A tryptophan on one of the target's helices lay at the heart of this site, with a second tryptophan on a loop nearby and aspartates and glutamates all around. The target was a DUF6878 family protein from Hyphomicrobium, possibly a single domain of it, and the binder was a helical miniprotein of 89 residues. Every structure and binding effect described here was predicted by computation, not measured.

Target sequence: MSLFDWEWPIEQAKAVLIAHLKTLGYTEVRVGYDGIGDEGGITDIEALEPKLVKIKLMQDGWRIPPHEALADALENFAWKVLDEHHDGFEIDDGAFGTVTLNVTTRKLTLERNDRFTSFETTTVEV

Starting binder sequence: GAREIEMEIMEEARIKGRQYAAELKKKGIKLSPKVEARLEKIMDAVVDKYIAKAKREIKDPFKLDNLKKKIAFFAKRANKLFIKKIASQ

Here is the predicted structure of the unmutated complex.
């Protein structure tokens, strides 16, 4: 059935995604976003499947979701979260960050890195 | 397809919003209820265009319904974005 519906409150969308992610063995998902100059969108989607791959000095189980339906649902979910909690992230200097859903703890977090412009003036005689 | 329509609505809404904001800035017109109403009509026209396109191109009724909602979502976002842009001019 549907993995996402725009009419769902965030808590309902979260619960549906967590249930599906559990069946696939994912324990966390990260959805990157970036906005600047009145443009923006979702930059990447990664899901953590820790039992498949480990690198000797660090653990690495992050995967690009393998099918379009899950990726679309995660993208739409992240847009909904951004719309409610970081509206305007694309304006002017903009912002970037990550929407993270921890399947195990059910925690949803939004990382915000807000850009700003500053100036350094240098004068030379020519 | 559906992904193409999604990208097109986002781009056209941005273009139309930037055009209107630029017009207001050039004329020195500030945000007002009339400006907000005009921006909404601009975005409604974009929505109508892409709803019509979606109905022509998407056969699956569930995909069509989801796409229509996504079209409305992005138009609403563009409206909010450009209200903020115009207010800051």
């Amino acid at each position: 059935m549907s993995l996402f519906d725009w009419e769902w409150p965030i808590e309902q969308a979260k619960a549906v995604l967590i249930a599906h992610l559990k069946t696939l063995g994912y324990t966390e998902v990260r959805v990157g976003y970036d906005g600047i100059g009145d443009e923006g969108g979702i930059t990447d989607i990664e899901a953590l499947e820790p039992k498949l791959v480990k690198i000797k000095l660090m653990q690495d189980g992050w995967r690009i979701p393998p099918h379009e339906a899950l990726a679309d649902a995660l993208e739409n979910f992240a847009w909904k979260v951004l719309d409610e909690h970081h509206d305007g992230f694309e304006i002017d200097d903009g912002a970037f960050g990550t929407v993270t859903l921890n399947v195990t703890t059910r925690k949803l977090t939004l990382e915000r890195n807000d850009r700003f412009t500053s100036f350094e003036t240098t004068t030379v005689e020519v | 397809g559906a992904r193409e329509i999604e990208m097109e609505i986002m781009e056209e809404a941005r273009i139309k919003g930037r055009q209107y904001a630029a017009e207001l800035k050039k004329k020195g017109i500030k945000l007002s209820p009339k400006v907000e109403a005009r921006l909404e009509k601009i975005m409604d026209a974009v929505v109508d265009k892409y709803i019509a396109k979606a109905k022509r191109e998407i056969k699956d009724p569930f995909k069509l319904d989801n796409l229509k909602k996504k079209i409305a979502f992005f138009a609403k976002r563009a409206n909010k974005l450009f209200i903020k842009k115009i207010a800051s001019q």

In the starting model, the binder's third helix ran across the site. Its Phe73 and Phe74 lay against the target's helical tryptophan, Trp79, and its Lys69 and Lys70 against the loop tryptophan, Trp6. Basic residues farther along that helix and on the first helix met the target's acids. Each candidate was made from the best design so far, the parent, and compared with it.

The first candidate changed lysine 69 to isoleucine and lysine 85 to asparagine, and was predicted to bind much worse. On the binder's third helix, Lys69 had formed salt bridges with the target's Asp5 and Glu7, and Lys85 with Asp38 and Asp92. Isoleucine kept only the packing on Trp6, while asparagine just grazed Asp38. Removing positive charge from these acidic loops probably caused the loss, though the share of each edit was unknown.

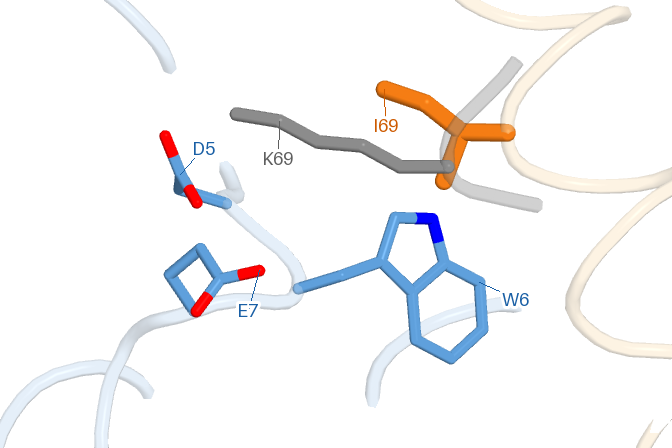
Lysine 69 to isoleucine beside target Asp5, Trp6 and Glu7, with the old side chain in gray, the new one in orange and the target's residues in blue. These views use one predicted model apiece and draw its polar contacts as dashes; the description keeps to bonds found in a majority of the models.

Changing serine 88 to arginine gave a predicted gain. The serine, near the end of the third helix, had made no lasting contact. Arginine was long enough to lie against the target's Ile91 and form a salt bridge with Asp92, which likely extended the interface. This candidate became the parent.

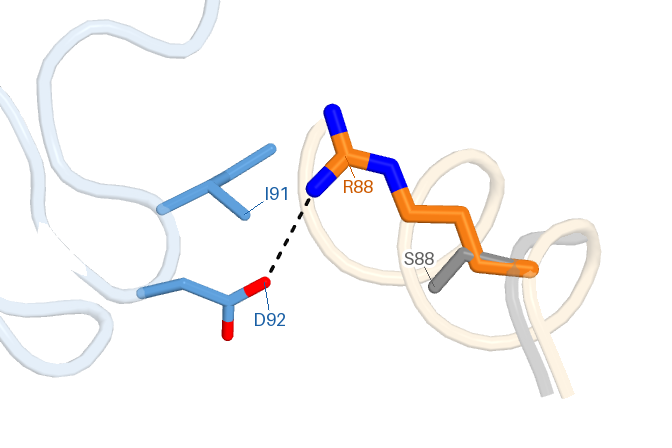
Serine 88 to arginine, with target Ile91 and Asp92.

Arginine 77 to isoleucine, together with leucine 81 to tyrosine, was strongly disfavored by the calculation. Isoleucine still touched the target's Trp79 but gave up the arginine's salt bridges with Asp83, Asp87 and Glu90. Tyrosine kept the leucine's packing on Glu90 and Ile91 and also reached Asp38, while the binder's Lys85 lost its bridge to Asp92. A short, nonpolar side chain amid so many acids was a plausible cause, but crowding by the tyrosine could have contributed.

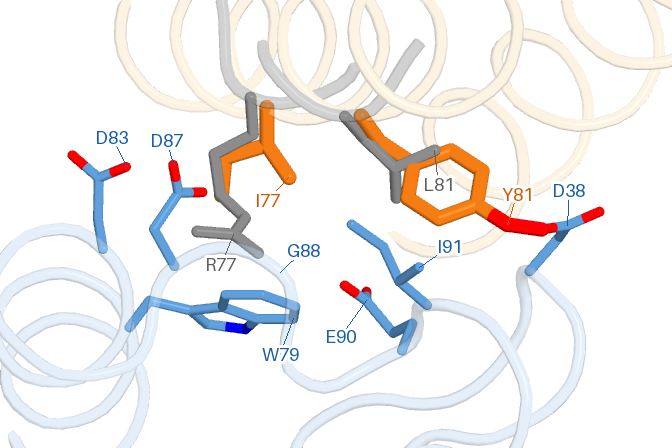
Arginine 77 to isoleucine and leucine 81 to tyrosine, with target Asp38, Trp79, Asp83, Asp87, Glu90 and Ile91.

With leucine 64 changed to alanine, the binder was less likely to bind, by the model. Neither side chain had a stable contact with the target from this spot on the third helix, so the interface did not explain the result. The leucine may have supported the binder's own fold.

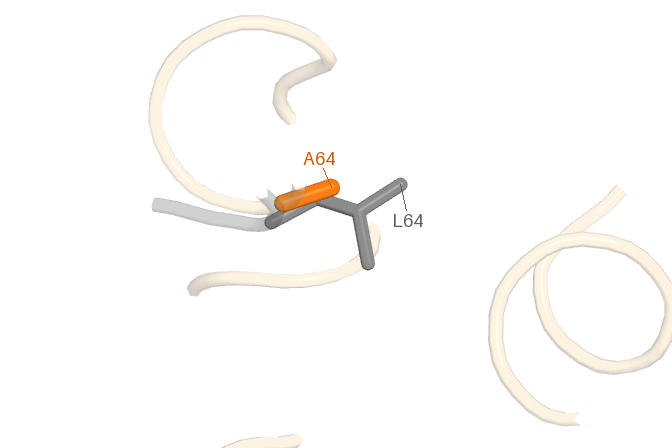
Leucine 64 to alanine, with no target residue near enough to be drawn.

A candidate pairing lysine 84 to arginine with lysine 85 to arginine was computed to be unfavorable. Arg84 traded the lysine's salt bridge with the target's Asp87 for a backbone hydrogen bond and packing on Asp87 and Ile91. Arg85 still paired with Asp38, but no longer packed on it or reached Asp92. The charge was unchanged, so the shape and reach of the side chains seemed to matter at one or both positions.

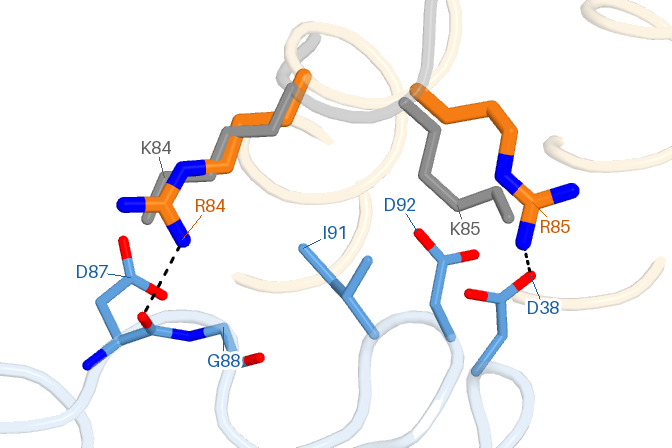
Lysine 84 to arginine and lysine 85 to arginine, with target Asp38, Asp87, Ile91 and Asp92.

The edit of lysine 70 to valine brought a large predicted loss. The lysine had rested its long chain on the target's Trp6 and hydrogen-bonded to Asn76. Valine is short, has no polar tip and is a poor helix former. The model could not place this binder with confidence, so there were no new contacts to interpret.

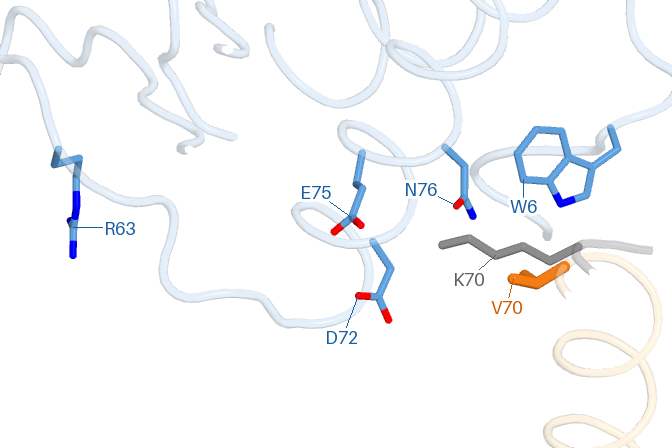
Lysine 70 to valine, with target Trp6, Arg63, Asp72, Glu75 and Asn76.

Lysine 69 to glutamate, combined with lysine 80 to arginine, was predicted to bind far worse. Glutamate still packed on the target's Trp6 and Glu7, but it lost the salt bridges to Asp5 and Glu7 and put a negative charge beside the latter. Arg80 preserved the lysine's bridges to Asp83 and Asp87. The charge reversal was therefore the likelier culprit, although it was not tested alone.

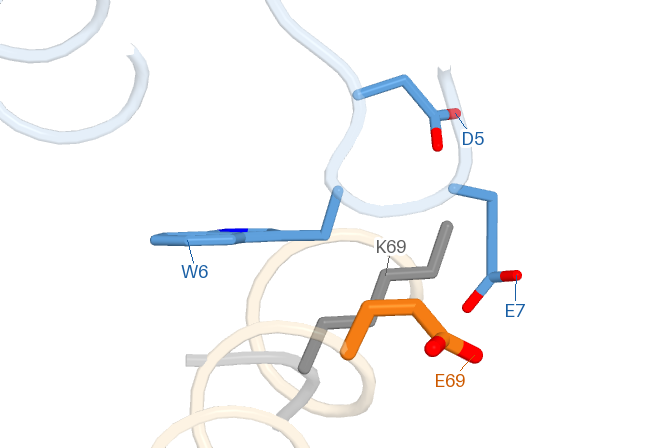
Lysine 69 to glutamate, with target Asp5, Trp6 and Glu7.

The calculation strongly disfavored phenylalanine 73 to arginine. From the middle of the third helix, the ring had spanned the target's Trp6, Trp79 and Asp83. Arginine gained a salt bridge with Asp83 and stayed on Trp6, but lost Trp79, and the binder's Lys69 gave up several contacts. Even on this acidic surface, a new ion pair apparently could not replace a ring between the tryptophans.

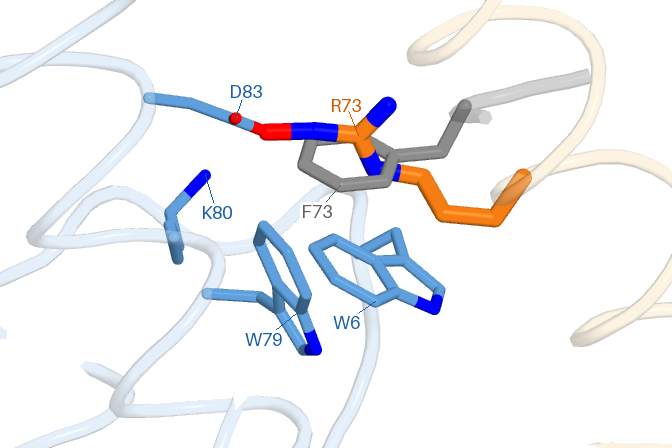
Phenylalanine 73 to arginine, with target Trp6, Trp79, Lys80 and Asp83.

Changing phenylalanine 74 to lysine was computed to be very unfavorable. The phenylalanine had packed on the target's Trp79, which the lysine hardly reached, and the binder's Lys69 came away from Glu7. A thin, flexible, charged side chain was probably a poor substitute for a flat nonpolar face against the indole.

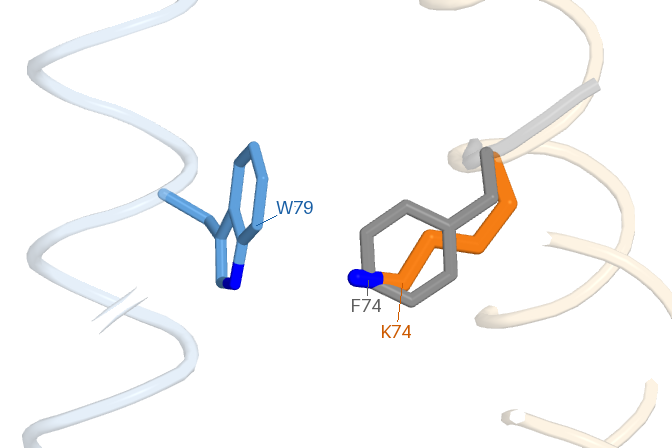
Lysine in place of phenylalanine 74, with target Trp79.

Lysine 70 to isoleucine left the binder much less likely to bind, by the model. As with valine, no reliable bound arrangement emerged. Isoleucine offered more nonpolar surface for the target's Trp6, but could not make the lysine's hydrogen bond to Asn76. Either the missing amine or the branching close to the helix backbone could have been responsible.

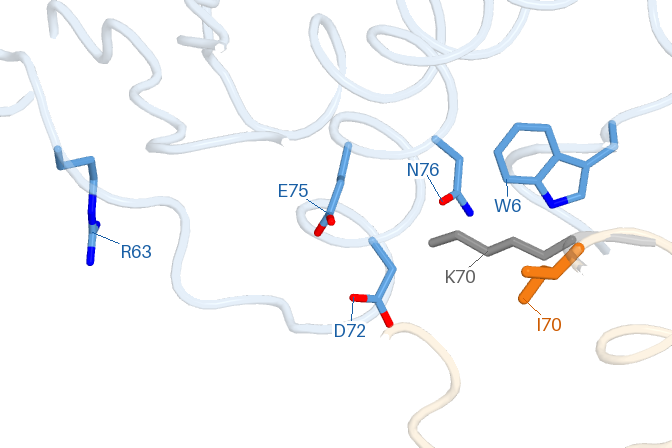
Lysine 70 to isoleucine, with target Trp6, Arg63, Asp72, Glu75 and Asn76.

The candidate carrying phenylalanine 82 to tryptophan was predicted to bind better. The phenylalanine, on the third helix, had no persistent contact with the target, and the larger ring only brushed Asp38. So light a touch did not fully explain the gain, and better packing within the binder may have helped. This became the new parent, holding both Trp82 and Arg88.

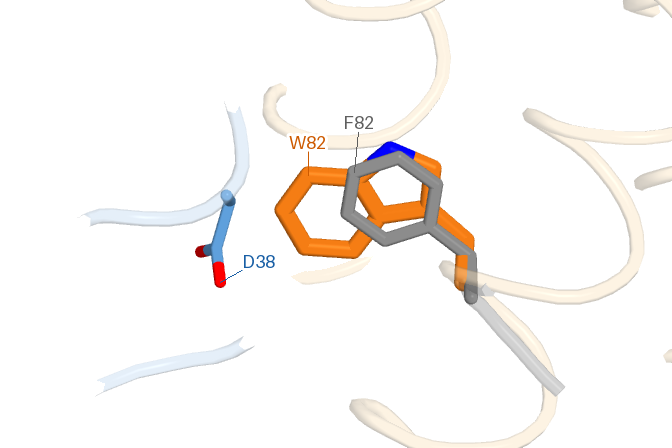
Phenylalanine 82 to tryptophan, with target Asp38.

A large predicted loss followed the edit of arginine 14 to histidine. From the first helix, the arginine had packed on Glu39, on a target strand, and formed a salt bridge with it. Histidine, shorter and mostly neutral, instead touched Asp38 and Ile91 and hydrogen-bonded to Glu90. The binder's Lys69 and Arg77 also lost their bridges to Glu7 and Asp87, suggesting that the Glu39 pairing helped seat the whole binder.

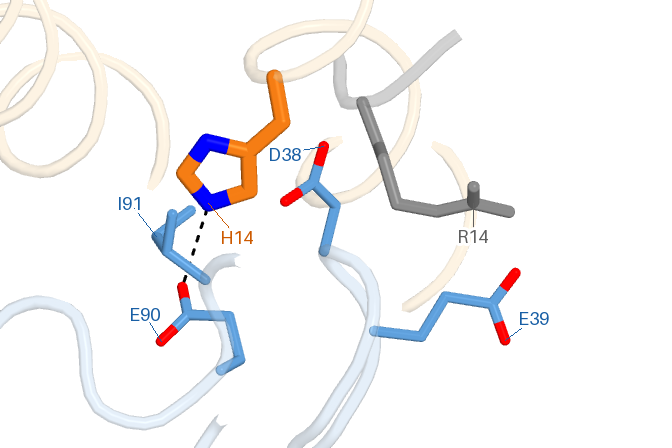
Arginine 14 to histidine, with target Asp38, Glu39, Glu90 and Ile91.

Phenylalanine 74 to tyrosine was disfavored by the calculation, though less severely than lysine had been there. The ring still packed on the target's Trp79. The binder's Lys70 gained a salt bridge with Asp72, while its Lys69 lost hold of Glu7. The added hydroxyl may have shifted the helix a little, but the contacts gave no firm explanation.

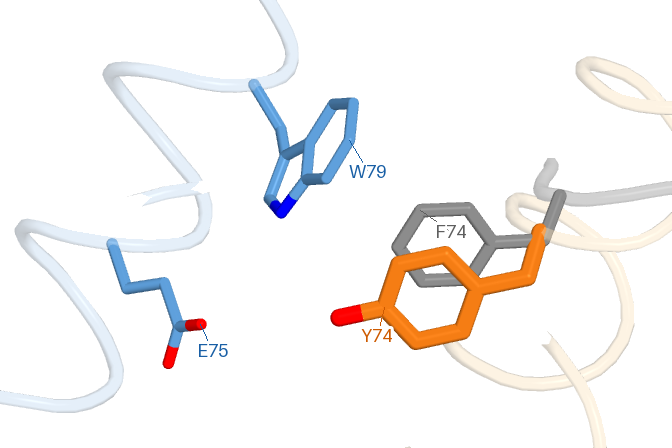
Phenylalanine 74 to tyrosine, with target Glu75 and Trp79.

Changing phenylalanine 62 to isoleucine made no appreciable difference to predicted binding. Neither residue engaged the target consistently from this early part of the third helix, which seemed to tolerate one hydrophobic side chain in place of another. The parent was retained.

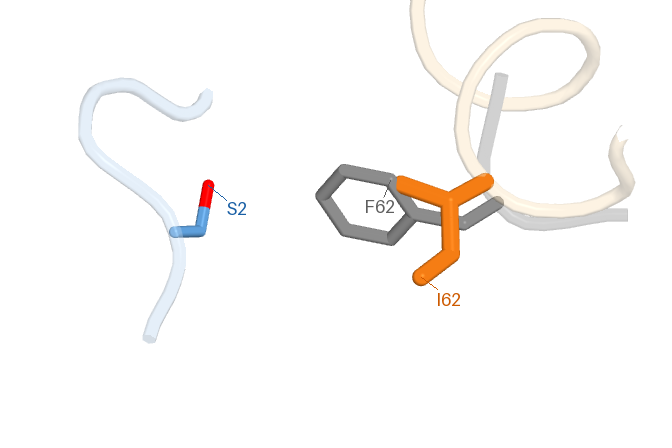
Phenylalanine 62 to isoleucine, with target Ser2.

Arginine 3 to histidine and lysine 69 to histidine, made together, were computed to be unfavorable. On the first helix, Arg3 had paired with the target's Glu75 while lying against the like-charged Arg63, and His3 had no regular partner. His69 kept Trp6 but lost Asp5 and Glu7. Every replacement of Lys69 had now broken those bridges and fared worse in the model, though always alongside another edit.

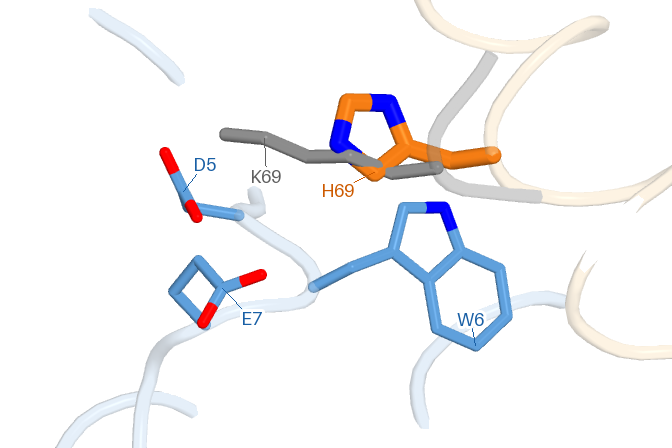
Lysine 69 to histidine, with target Asp5, Trp6 and Glu7.

The combination of phenylalanine 74 to tryptophan and lysine 80 to tyrosine was predicted to bind much worse. The parent had packed Phe74 on the target's Trp79 and paired its own Lys80 with Asp83 and Asp87, whereas this candidate had no dependable docked structure. Excess bulk at position 74, lost charge at position 80, or both could have been the cause.

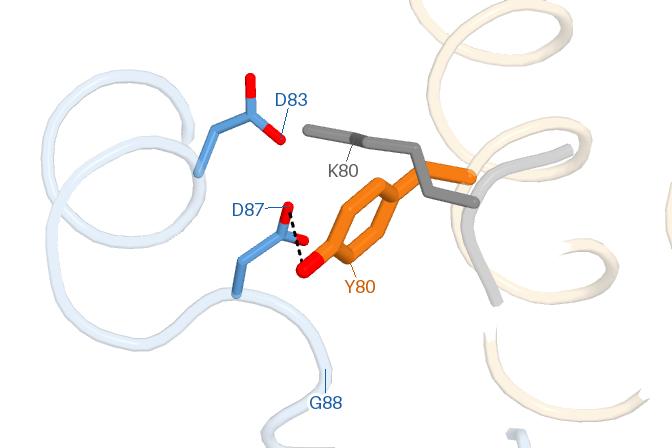
Lysine 80 to tyrosine, with target Asp83, Asp87 and Gly88.

For lysine 70 to alanine, the predicted loss was large. Alanine still touched the target's Trp6, but the hydrogen bond to Asn76 was gone, and the binder's Arg3 and Arg14 lost contacts with Glu75 and Glu39. Because alanine suits a helix well, branching alone could not account for the results at this position. All three replacements lacked the lysine's length and charged tip, which were probably what the site needed.

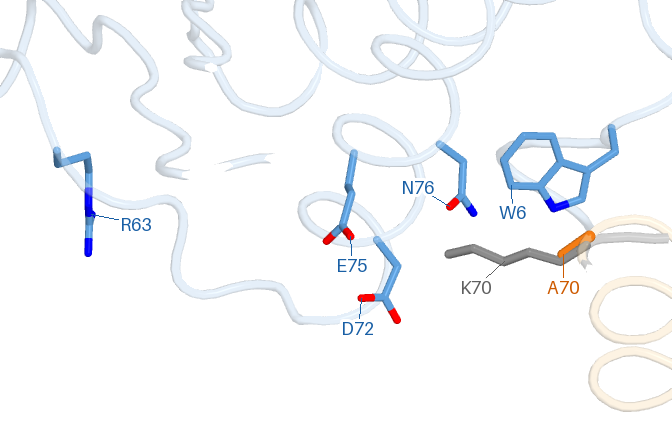
Lysine 70 to alanine, with target Trp6, Arg63, Asp72, Glu75 and Asn76.

Arginine 77 to tyrosine, together with leucine 81 to methionine, was favored by the calculation. Tyrosine gave up the arginine's salt bridges, but packed on the target's Trp79, Asp83, Asp87 and Glu90, and hydrogen-bonded to Glu90 and the backbone of Gly88. Methionine kept the leucine's contacts with Asp38, Glu90 and Ile91, and the binder's Lys80 went from bridging Asp87 to packing on it. Position 77 thus did not require a charge. Reach and a hydrogen-bonding tip, shared by arginine and tyrosine but absent from isoleucine, may have mattered more, although the methionine's part could not be separated. Both edits were kept.

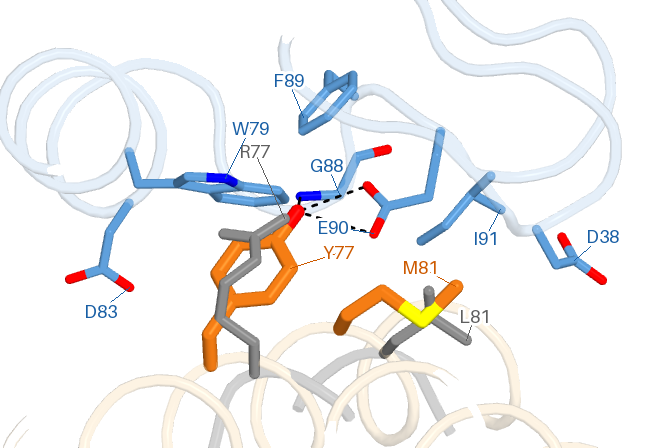
Arginine 77 to tyrosine and leucine 81 to methionine, with target Asp38, Trp79, Asp83, Gly88, Glu90 and Ile91.

That candidate was the best design overall. It differed from the start by Tyr77, Met81, Trp82 and Arg88, had a confidently modelled interface, and was predicted to bind far better than the starting binder.

Final binder sequence: GAREIEMEIMEEARIKGRQYAAELKKKGIKLSPKVEARLEKIMDAVVDKYIAKAKREIKDPFKLDNLKKKIAFFAKYANKMWIKKIARQ

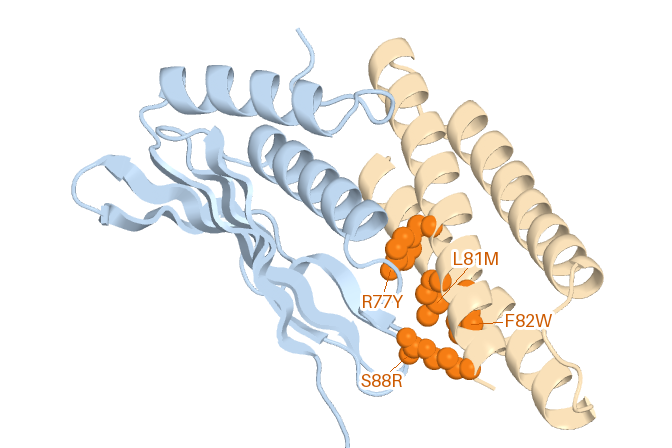
The whole final complex, with the target in pale blue, the binder in pale orange and the side chains that differ from the start as orange spheres.

Against this target, the predictions favored an aromatic center flanked by long, basic side chains. At the center, binder Phe73 spanned the target's Trp6 and Trp79, and Phe74 lay on Trp79. Beside them, the preferred pair was tyrosine at 77, hydrogen-bonding into the loop around the target's Glu90, and flexible, nonpolar methionine at 81 against Ile91, with tryptophan at 82 near Asp38. On the flanks, the model favored lysine at 70 for the target's Trp6 and Asn76, arginine at 14 for Glu39, and arginine at 88 for Ile91 and Asp92. On the weaker evidence of paired edits, it also favored keeping lysines at binder positions 69, 80, 84 and 85, facing the target's acids.

The changes to avoid, by the same predictions, were charged replacements for the central phenylalanines, a larger ring at 74, short nonpolar residues at 70, histidine at 14, and probably an acid at 69 or isoleucine at 77. Neither swapping lysine for arginine nor trimming a residue away from the interface, such as binder Leu64, could be assumed harmless. The predicted gains came along the far end of the third helix, where the binder met the target's loops around Asp38 and Ile91, with the central phenylalanines left intact.